Swapping side chains on a minibinder for an ArsR-type protein

The target is an HTH arsR-type domain-containing protein from Rhodobacterales: MKHESHSPEDVDVFASQFAALGSEHRLSVLRTLVRAGPEGLSIGALGERCGITGSTLTHHMKILAAAGLVTQEKQGRSIICVAAEMDVMRALSDYLLSECCADCPTEKDADHG

The starting design is a 65-residue minibinder: LFDFLEENAPSGEWEEHRRILYEYAEQARRRWKESGMSPEITRTAYPILIFLVDEFVDYFARQHQ

The two are predicted to dock like this:
Amino acid sequence: MKHESHSPEDVDVFASQFAALGSEHRLSVLRTLVRAGPEGLSIGALGERCGITGSTLTHHMKILAAAGLVTQEKQGRSIICVAAEMDVMRALSDYLLSECCADCPTEKDADHG
Amino acid sequence: LFDFLEENAPSGEWEEHRRILYEYAEQARRRWKESGMSPEITRTAYPILIFLVDEFVDYFARQHQ
Repeated sequence: MKHESHSPEDVDVFASQFAALGSEHRLSVLRTLVRAGPEGLSIGALGERCGITGSTLTHHMKILAAAGLVTQEKQGRSIICVAAEMDVMRALSDYLLSECCADCPTEKDADHG
Repeated sequence: LFDFLEENAPSGEWEEHRRILYEYAEQARRRWKESGMSPEITRTAYPILIFLVDEFVDYFARQHQ
């Protein structure tokens, strides 16, 4: 499957995602949500799992959500945090590799012999 | 990264795939340095790539469990 080309607005999205994940704490938050799977975690459970709580976690979640890396969904009386789909993560990896260096070495690259 | 795993997922050699993708991430980091990317940006980007490698490998491993 071929990744879509980058437009100026796509660059803004990817820059936001890069900035959002430039924190060890926000990487840890996202990793925790990815590992929780599609059912996600309440913000309280997320905080307990990653060791970041209160307004600090709320701030991190806002940044991650603005970057499109997480979503918050109401499930009854709770708000559940869920990691974005893998398509989003795939697009980010493509951006990092295309903007900063040659294409990712796929099996079609020179190191496959 | 993701395309490599899609093409090689049937093999089931997840730890070897992880190692190969770590090598690709290291090559990207070297290219960033050689192209003049600041050390601060490189320090930020590399952990994100490593995170993505780990999550992609685990994603495909779960799909084949």

The site is a largely hydrophobic surface formed by target helices. The binder has three helices of its own, and helix 3 supplies most of the contact. Its I41, T44, A45 and I48 gather around target F18, while its later turns reach target L27 to V34 on one side and M86 to L97 on the other. From helix 1, binder D3 and E6 form salt bridges with target R90. All structures and binding effects described here come from computation, not from measurement.

1. What does Q27N do to the starting design? Predicted binding is unchanged. This helix 2 swap shortens an amide side chain by one carbon, and neither version keeps a steady hold on the target. The starting design remains the running best.

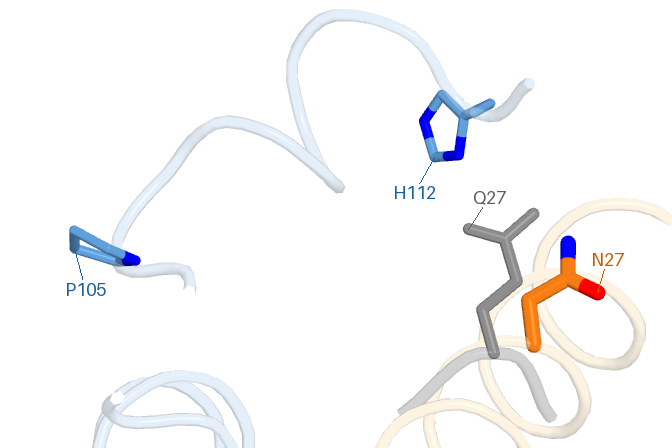
Q27N near target P105 and H112, with the old side chain in gray, the new one in orange and target residues in blue. The close-ups each come from a single predicted structure, whose polar contacts are dashed; the text counts only contacts that most of the models share.

2. How about two tryptophans, L1W and I41W? The design ranks about the same, and neither swap is kept. At the binder's N-terminus, W1 meets target L97 as leucine does. In helix 3, W41 keeps target F18 and adds L96, while elsewhere binder E6 loses its salt bridge to target R90. The extra aromatic bulk brings no net gain.

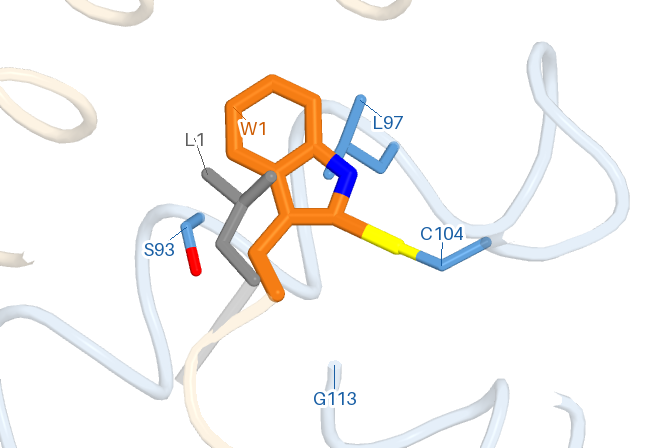
L1W with target S93, L97, C104 and G113.

3. Does it matter if N8H and Q27F are made together? The ranking holds level, so both are left behind. Position 8 in helix 1 and position 27 in helix 2 have no lasting target contact before or after, which probably explains why new rings there count for so little.

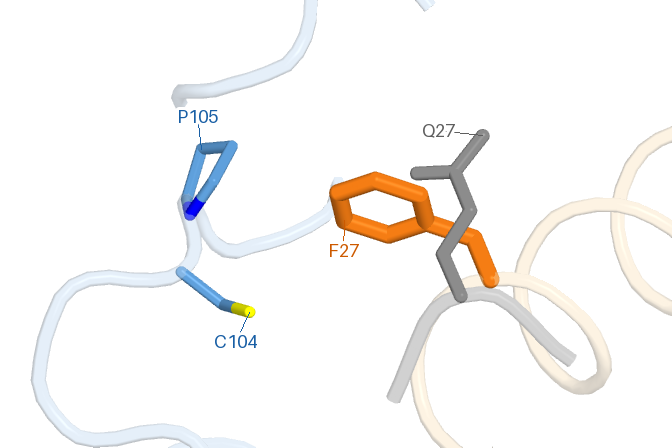
Q27F with target C104 and P105.

4. What comes of pairing F2M with Y24R? Predicted binding stays where it is, as does the running best. In helix 1, methionine covers the same target residues as phenylalanine, M86 and R90, suggesting that a ring is optional here. In helix 2, binder Y24 only grazes target D111, and arginine finds no regular partner.

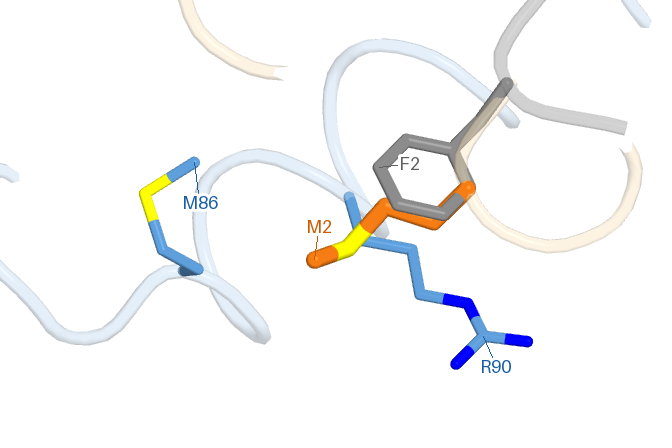
F2M beside target M86 and R90.

5. And if Y24R comes with Y59L instead? The design ranks far lower and is dropped. In the running best, Y59 lies against target M86 from the end of helix 3, but the variant cannot be placed on the target reliably, so its contacts are unknown. Because Y24R is tolerated in design 4, suspicion falls on the loss of the Y59 ring or on the combination.

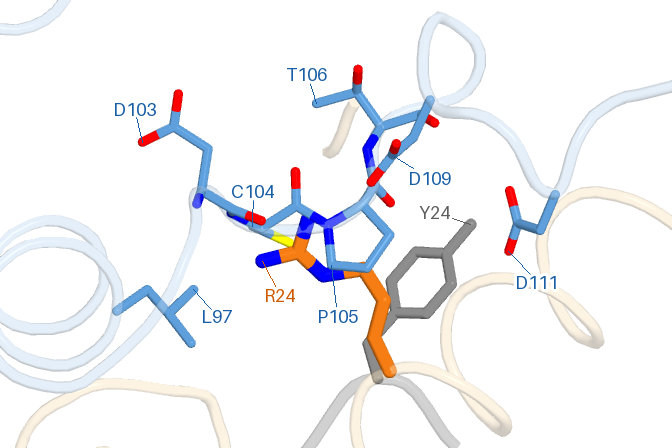
Y24R, with the variant laid onto the earlier design's pose, near target residues including L97 and D111.

6. What is the effect of reversing a charge with R62E? There is no real shift in predicted binding, and the swap is not retained. Near the binder's C-terminus, R62 just brushes target V34, and glutamate makes no steady contact. This position seems too peripheral for its charge to matter.

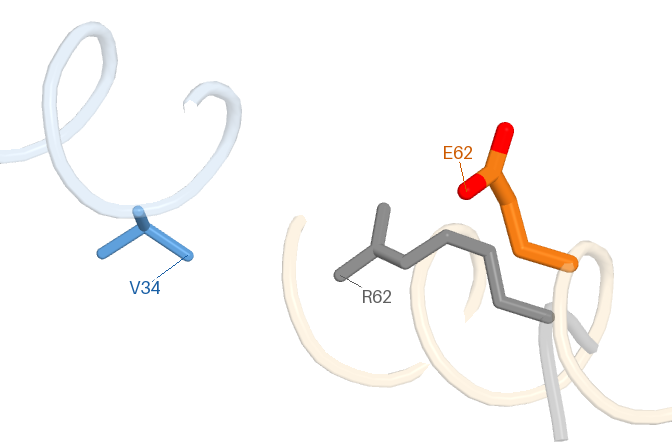
R62E with target V34.

7. How does the design respond to F2Y? It ranks alongside the running best without replacing it. Tyrosine, with its added hydroxyl, stays against target R90 but gives up M86. Binder Y24 and E55 pick up target L97 and R35 respectively, while the bridge from binder E6 to target R90 disappears. These gains and losses may cancel.

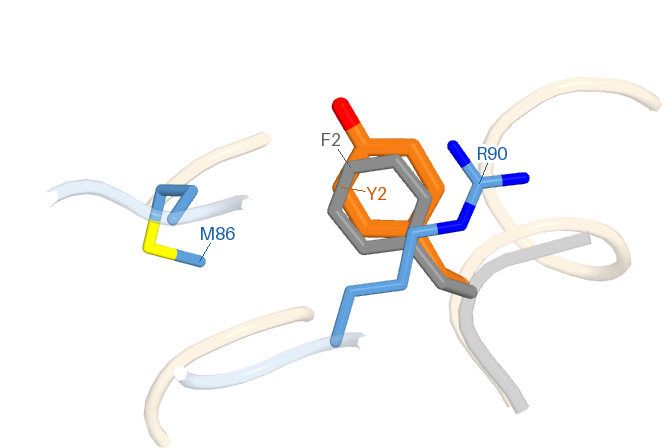
F2Y next to target M86 and R90.

8. What happens when R31A trims a side chain in the binder's helix 2? Predicted binding is essentially unchanged, so arginine stays. It skims target C100, C101 and D103, and alanine skims C101 and C104. Such light contact apparently contributes little either way.

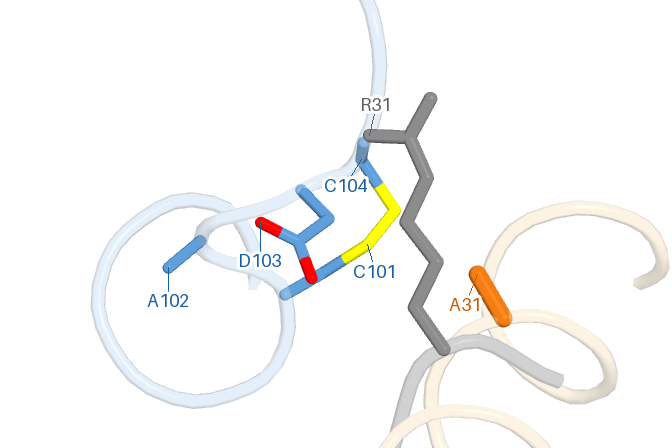
Binder R31A with target C101, A102, D103 and C104.

9. Where do L49Y and F51R leave the design? Predicted binding is much weaker, and both are discarded. In the running best, these helix 3 residues sit in the middle of the interface, L49 against target L96 and L97, and F51 against target L27, L30 and R31. The variant has no trustworthy placement. Tyrosine may crowd its neighbors, and arginine would bring a positive charge among leucines and close to another arginine, but either swap could be responsible.

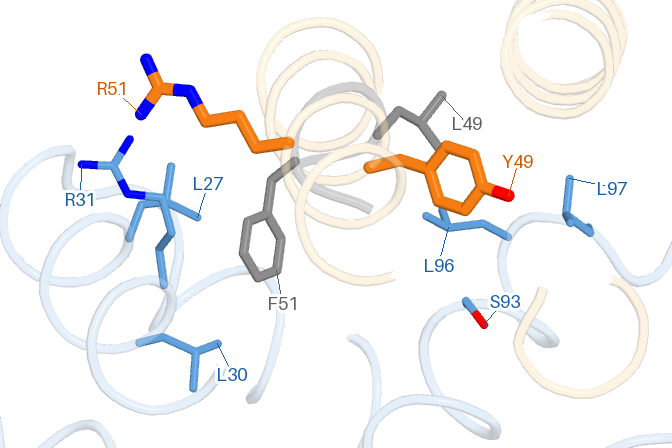
L49Y and F51R with target L27, L30, R31, S93, L96 and L97.

10. What about two valines, F51V and L52V? This design ranks far lower and is set aside. Binder L52 normally nestles against target M89, L92 and S93, while F51 covers the patch around target L30. No dependable arrangement emerges for the variant. Valine is hydrophobic but shorter and less suited to helices, so lost reach or a less stable helix 3 could explain the fall.

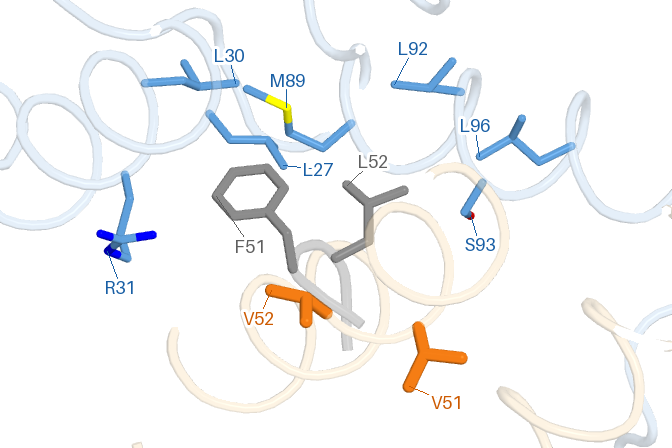
L52V and F51V, with the variant laid onto the earlier design's pose, among target residues including L27, L30, M89 and L92.

11. Does the charge reversal E55R change anything? Predicted binding is about the same, and glutamate is retained. Both side chains reach from helix 3 to target V34, perhaps using their carbon stems more than their charged tips. Arginine adds target M86, and binder F51 gains target V34, but binder E6 lets go of target R90.

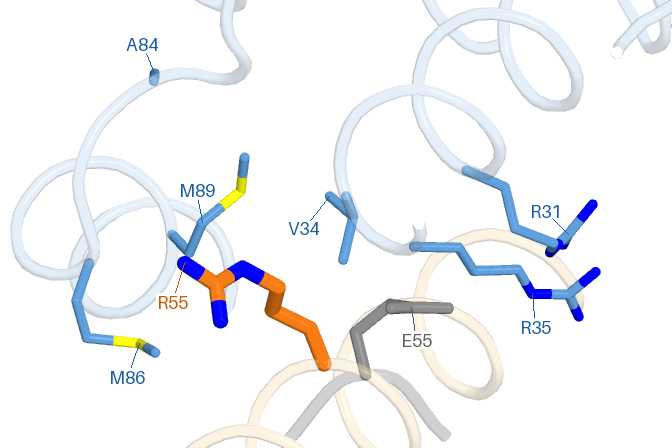
E55R among target residues including V34, R35 and M86.

12. How do L1M and P47R fare together? Predicted binding is improved, and this design becomes the running best. M1 keeps the contact with target L97. In helix 3, P47 hardly reaches target L27, whereas R47 lies along target L27 and E24 and forms a salt bridge with that glutamate. Binder W32 loses its contact with target C100. The new charge pair is the likeliest source of the gain, and removing proline may also suit the helix, though neither swap is tested alone.

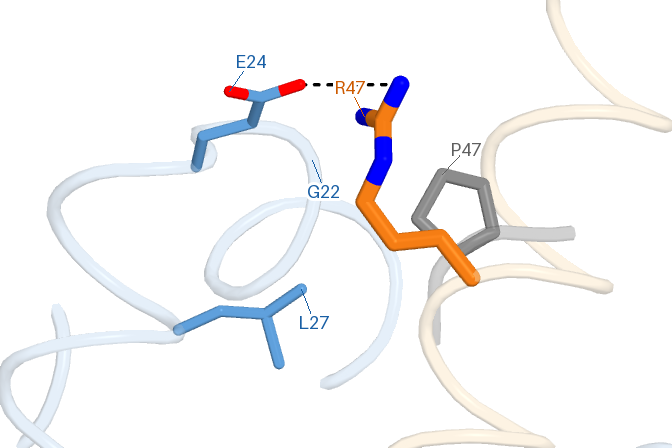
P47R with target G22, E24 and L27.

13. With M1 and R47 in place, what does S35A do? It leaves the ranking much as it is and is not carried forward. The helix 2 serine has only a glancing contact with target C101, which alanine lacks. Binder W32 regains target C100, without evident benefit.

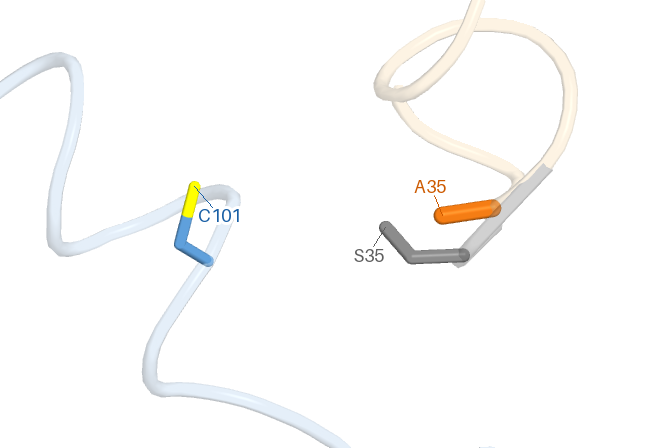
S35A near target C101.

14. What follows from Y24E in the binder's helix 2? The design ranks higher and takes over as the running best. By this stage, the tyrosine has no steady target contact, and the glutamate replacing it only grazes target L97. The gain belongs to this single swap, but the contacts do not explain it.

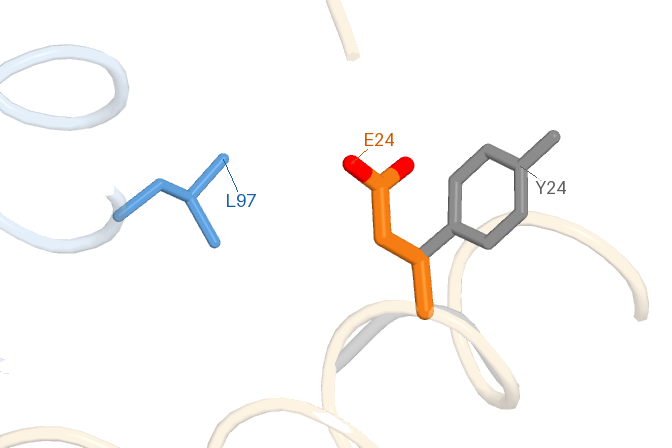
Binder Y24E with target L97.

15. How does R47S combined with Y59L compare? Predicted binding is reduced, so neither is adopted. Serine is short and uncharged, and it loses the salt bridge to target E24 while scarcely reaching L27. L59 still meets target M86. That points to the lost arginine as a cause, although Y59L, also present in design 5, may share the cost.

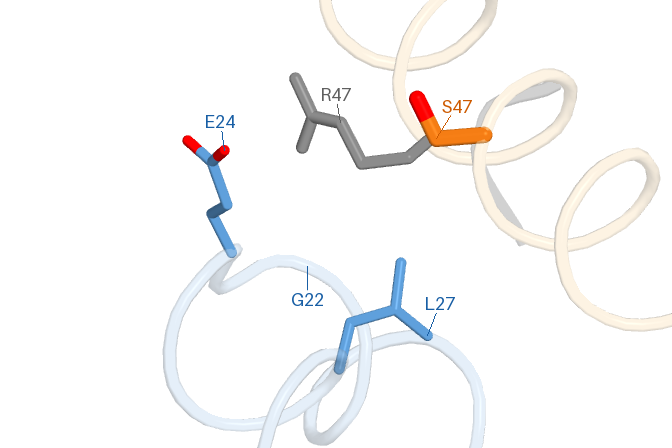
R47S with target G22, E24 and L27.

16. What is the result of E55D plus F56W? Predicted binding is sharply reduced, and the running best stands. The shorter aspartate keeps target V34 but loses the salt bridge that E55 now makes with target R35. Next door in helix 3, tryptophan keeps target M86, R90 and S93 but misses M89. Binder L52 also parts from target L92, and binder Y59 from target M86. The larger ring may push its neighbors out of position, though its effect cannot be separated from that of E55D.

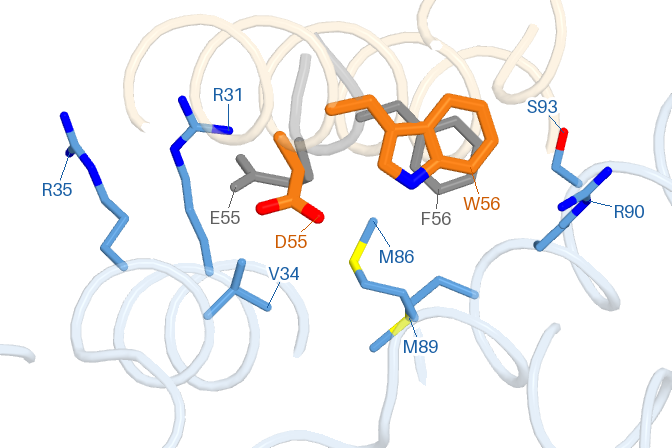
F56W and E55D among target residues including V34, R35, M86, M89 and R90.

17. What if two alanines change, through A28S and A45L? The design ranks lower, and both alanines stay. In helix 2, A28 brushes target L97 and C101, and serine brushes only L97. In helix 3, L45 keeps target F18 and extends to L96 and C100, but binder I41 loses F18. Leucine may be too bulky for this spot, winning contacts at a neighbor's expense, although the serine could also contribute.

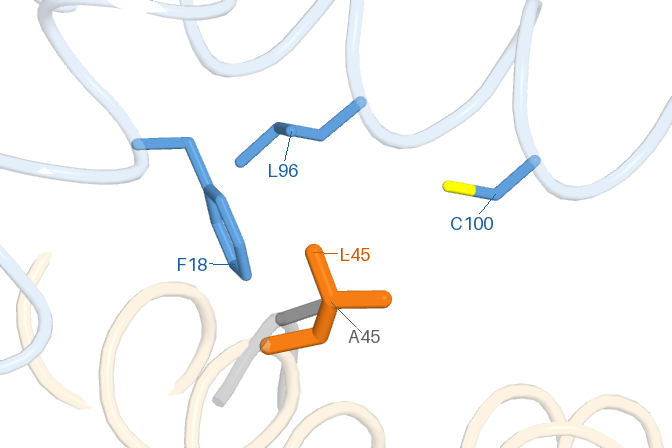
A45L with target F18, L96 and C100.

18. Does Y22R make a difference? The ranking is effectively unchanged, and the swap is passed over. Neither tyrosine nor arginine at this helix 2 position engages the target consistently, so the added charge probably has little to act on.

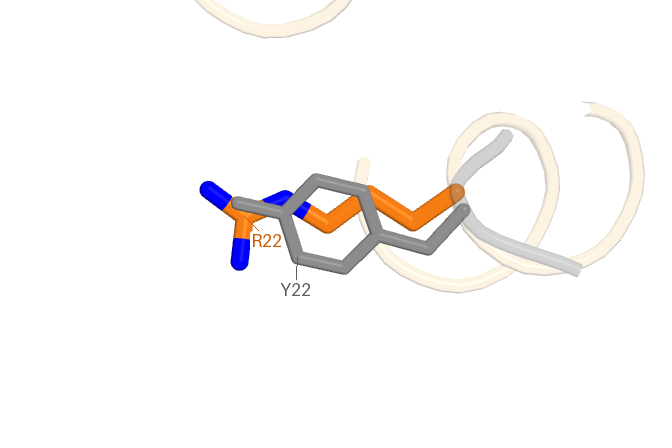
Y22R, with no target residue close enough to be drawn.

19. What do G12K and F56M bring? Predicted binding is stronger, and both swaps join the running best. Position 12 lies in a loop, with no steady target contact as either glycine or lysine. M56 keeps target M89 and R90 while giving up M86 and S93, and binder L49 now reaches target S93. Flexible methionine may let helix 3 settle more comfortably than a rigid ring does, but an indirect effect of K12 remains possible.

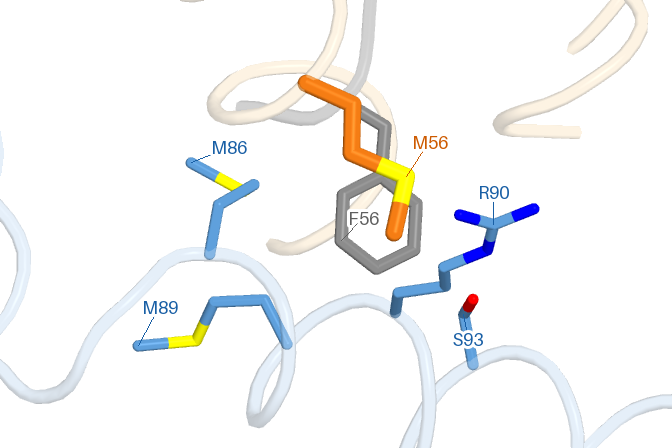
F56M with target M86, M89, R90 and S93.

Design 19 is the best overall. It carries L1M, G12K, Y24E, P47R and F56M, ranks far higher than the start and has a confidently predicted interface.

Its sequence is: MFDFLEENAPSKEWEEHRRILYEEAEQARRRWKESGMSPEITRTAYRILIFLVDEMVDYFARQHQ

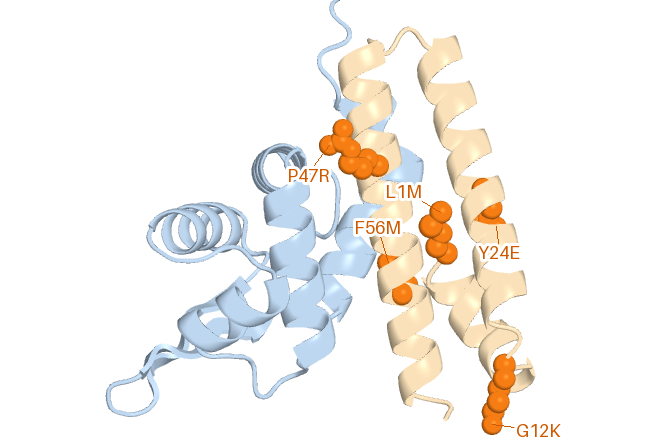
The whole final complex, with the target in pale blue, the binder in pale orange and side chains that differ from the start as orange spheres.

For this target, the predictions favor a helix with a well-fitted hydrophobic face. Binder I41, T44, A45 and I48 surround target F18, and L49 covers target L96 and L97. Binder F51 lies against target L27, L30 and R31, L52 against target M89 and L92, and Y59 against target M86. The preferred side chains are small at 45, substantial and nonpolar at 49, 51 and 52, flexible and nonpolar at 56, and aromatic at 59, although these preferences all come from paired swaps.

Around that face, the predictions favor arginine at binder position 47 to pair with target E24, and glutamate at binder position 24 for reasons that remain unclear. Hydrophobic residues at binder positions 1 and 2 tolerate some variation, and binder D3 retains its salt bridge with target R90. Swaps at binder positions 8, 22, 27, 31, 35 and 62 offer little. The changes to avoid, judging by the lower-ranked pairs, are adding bulk at 45, 49 or 56, putting charge at 51, shrinking 51 and 52 together, and shortening the side chains at 47, 55 or 59.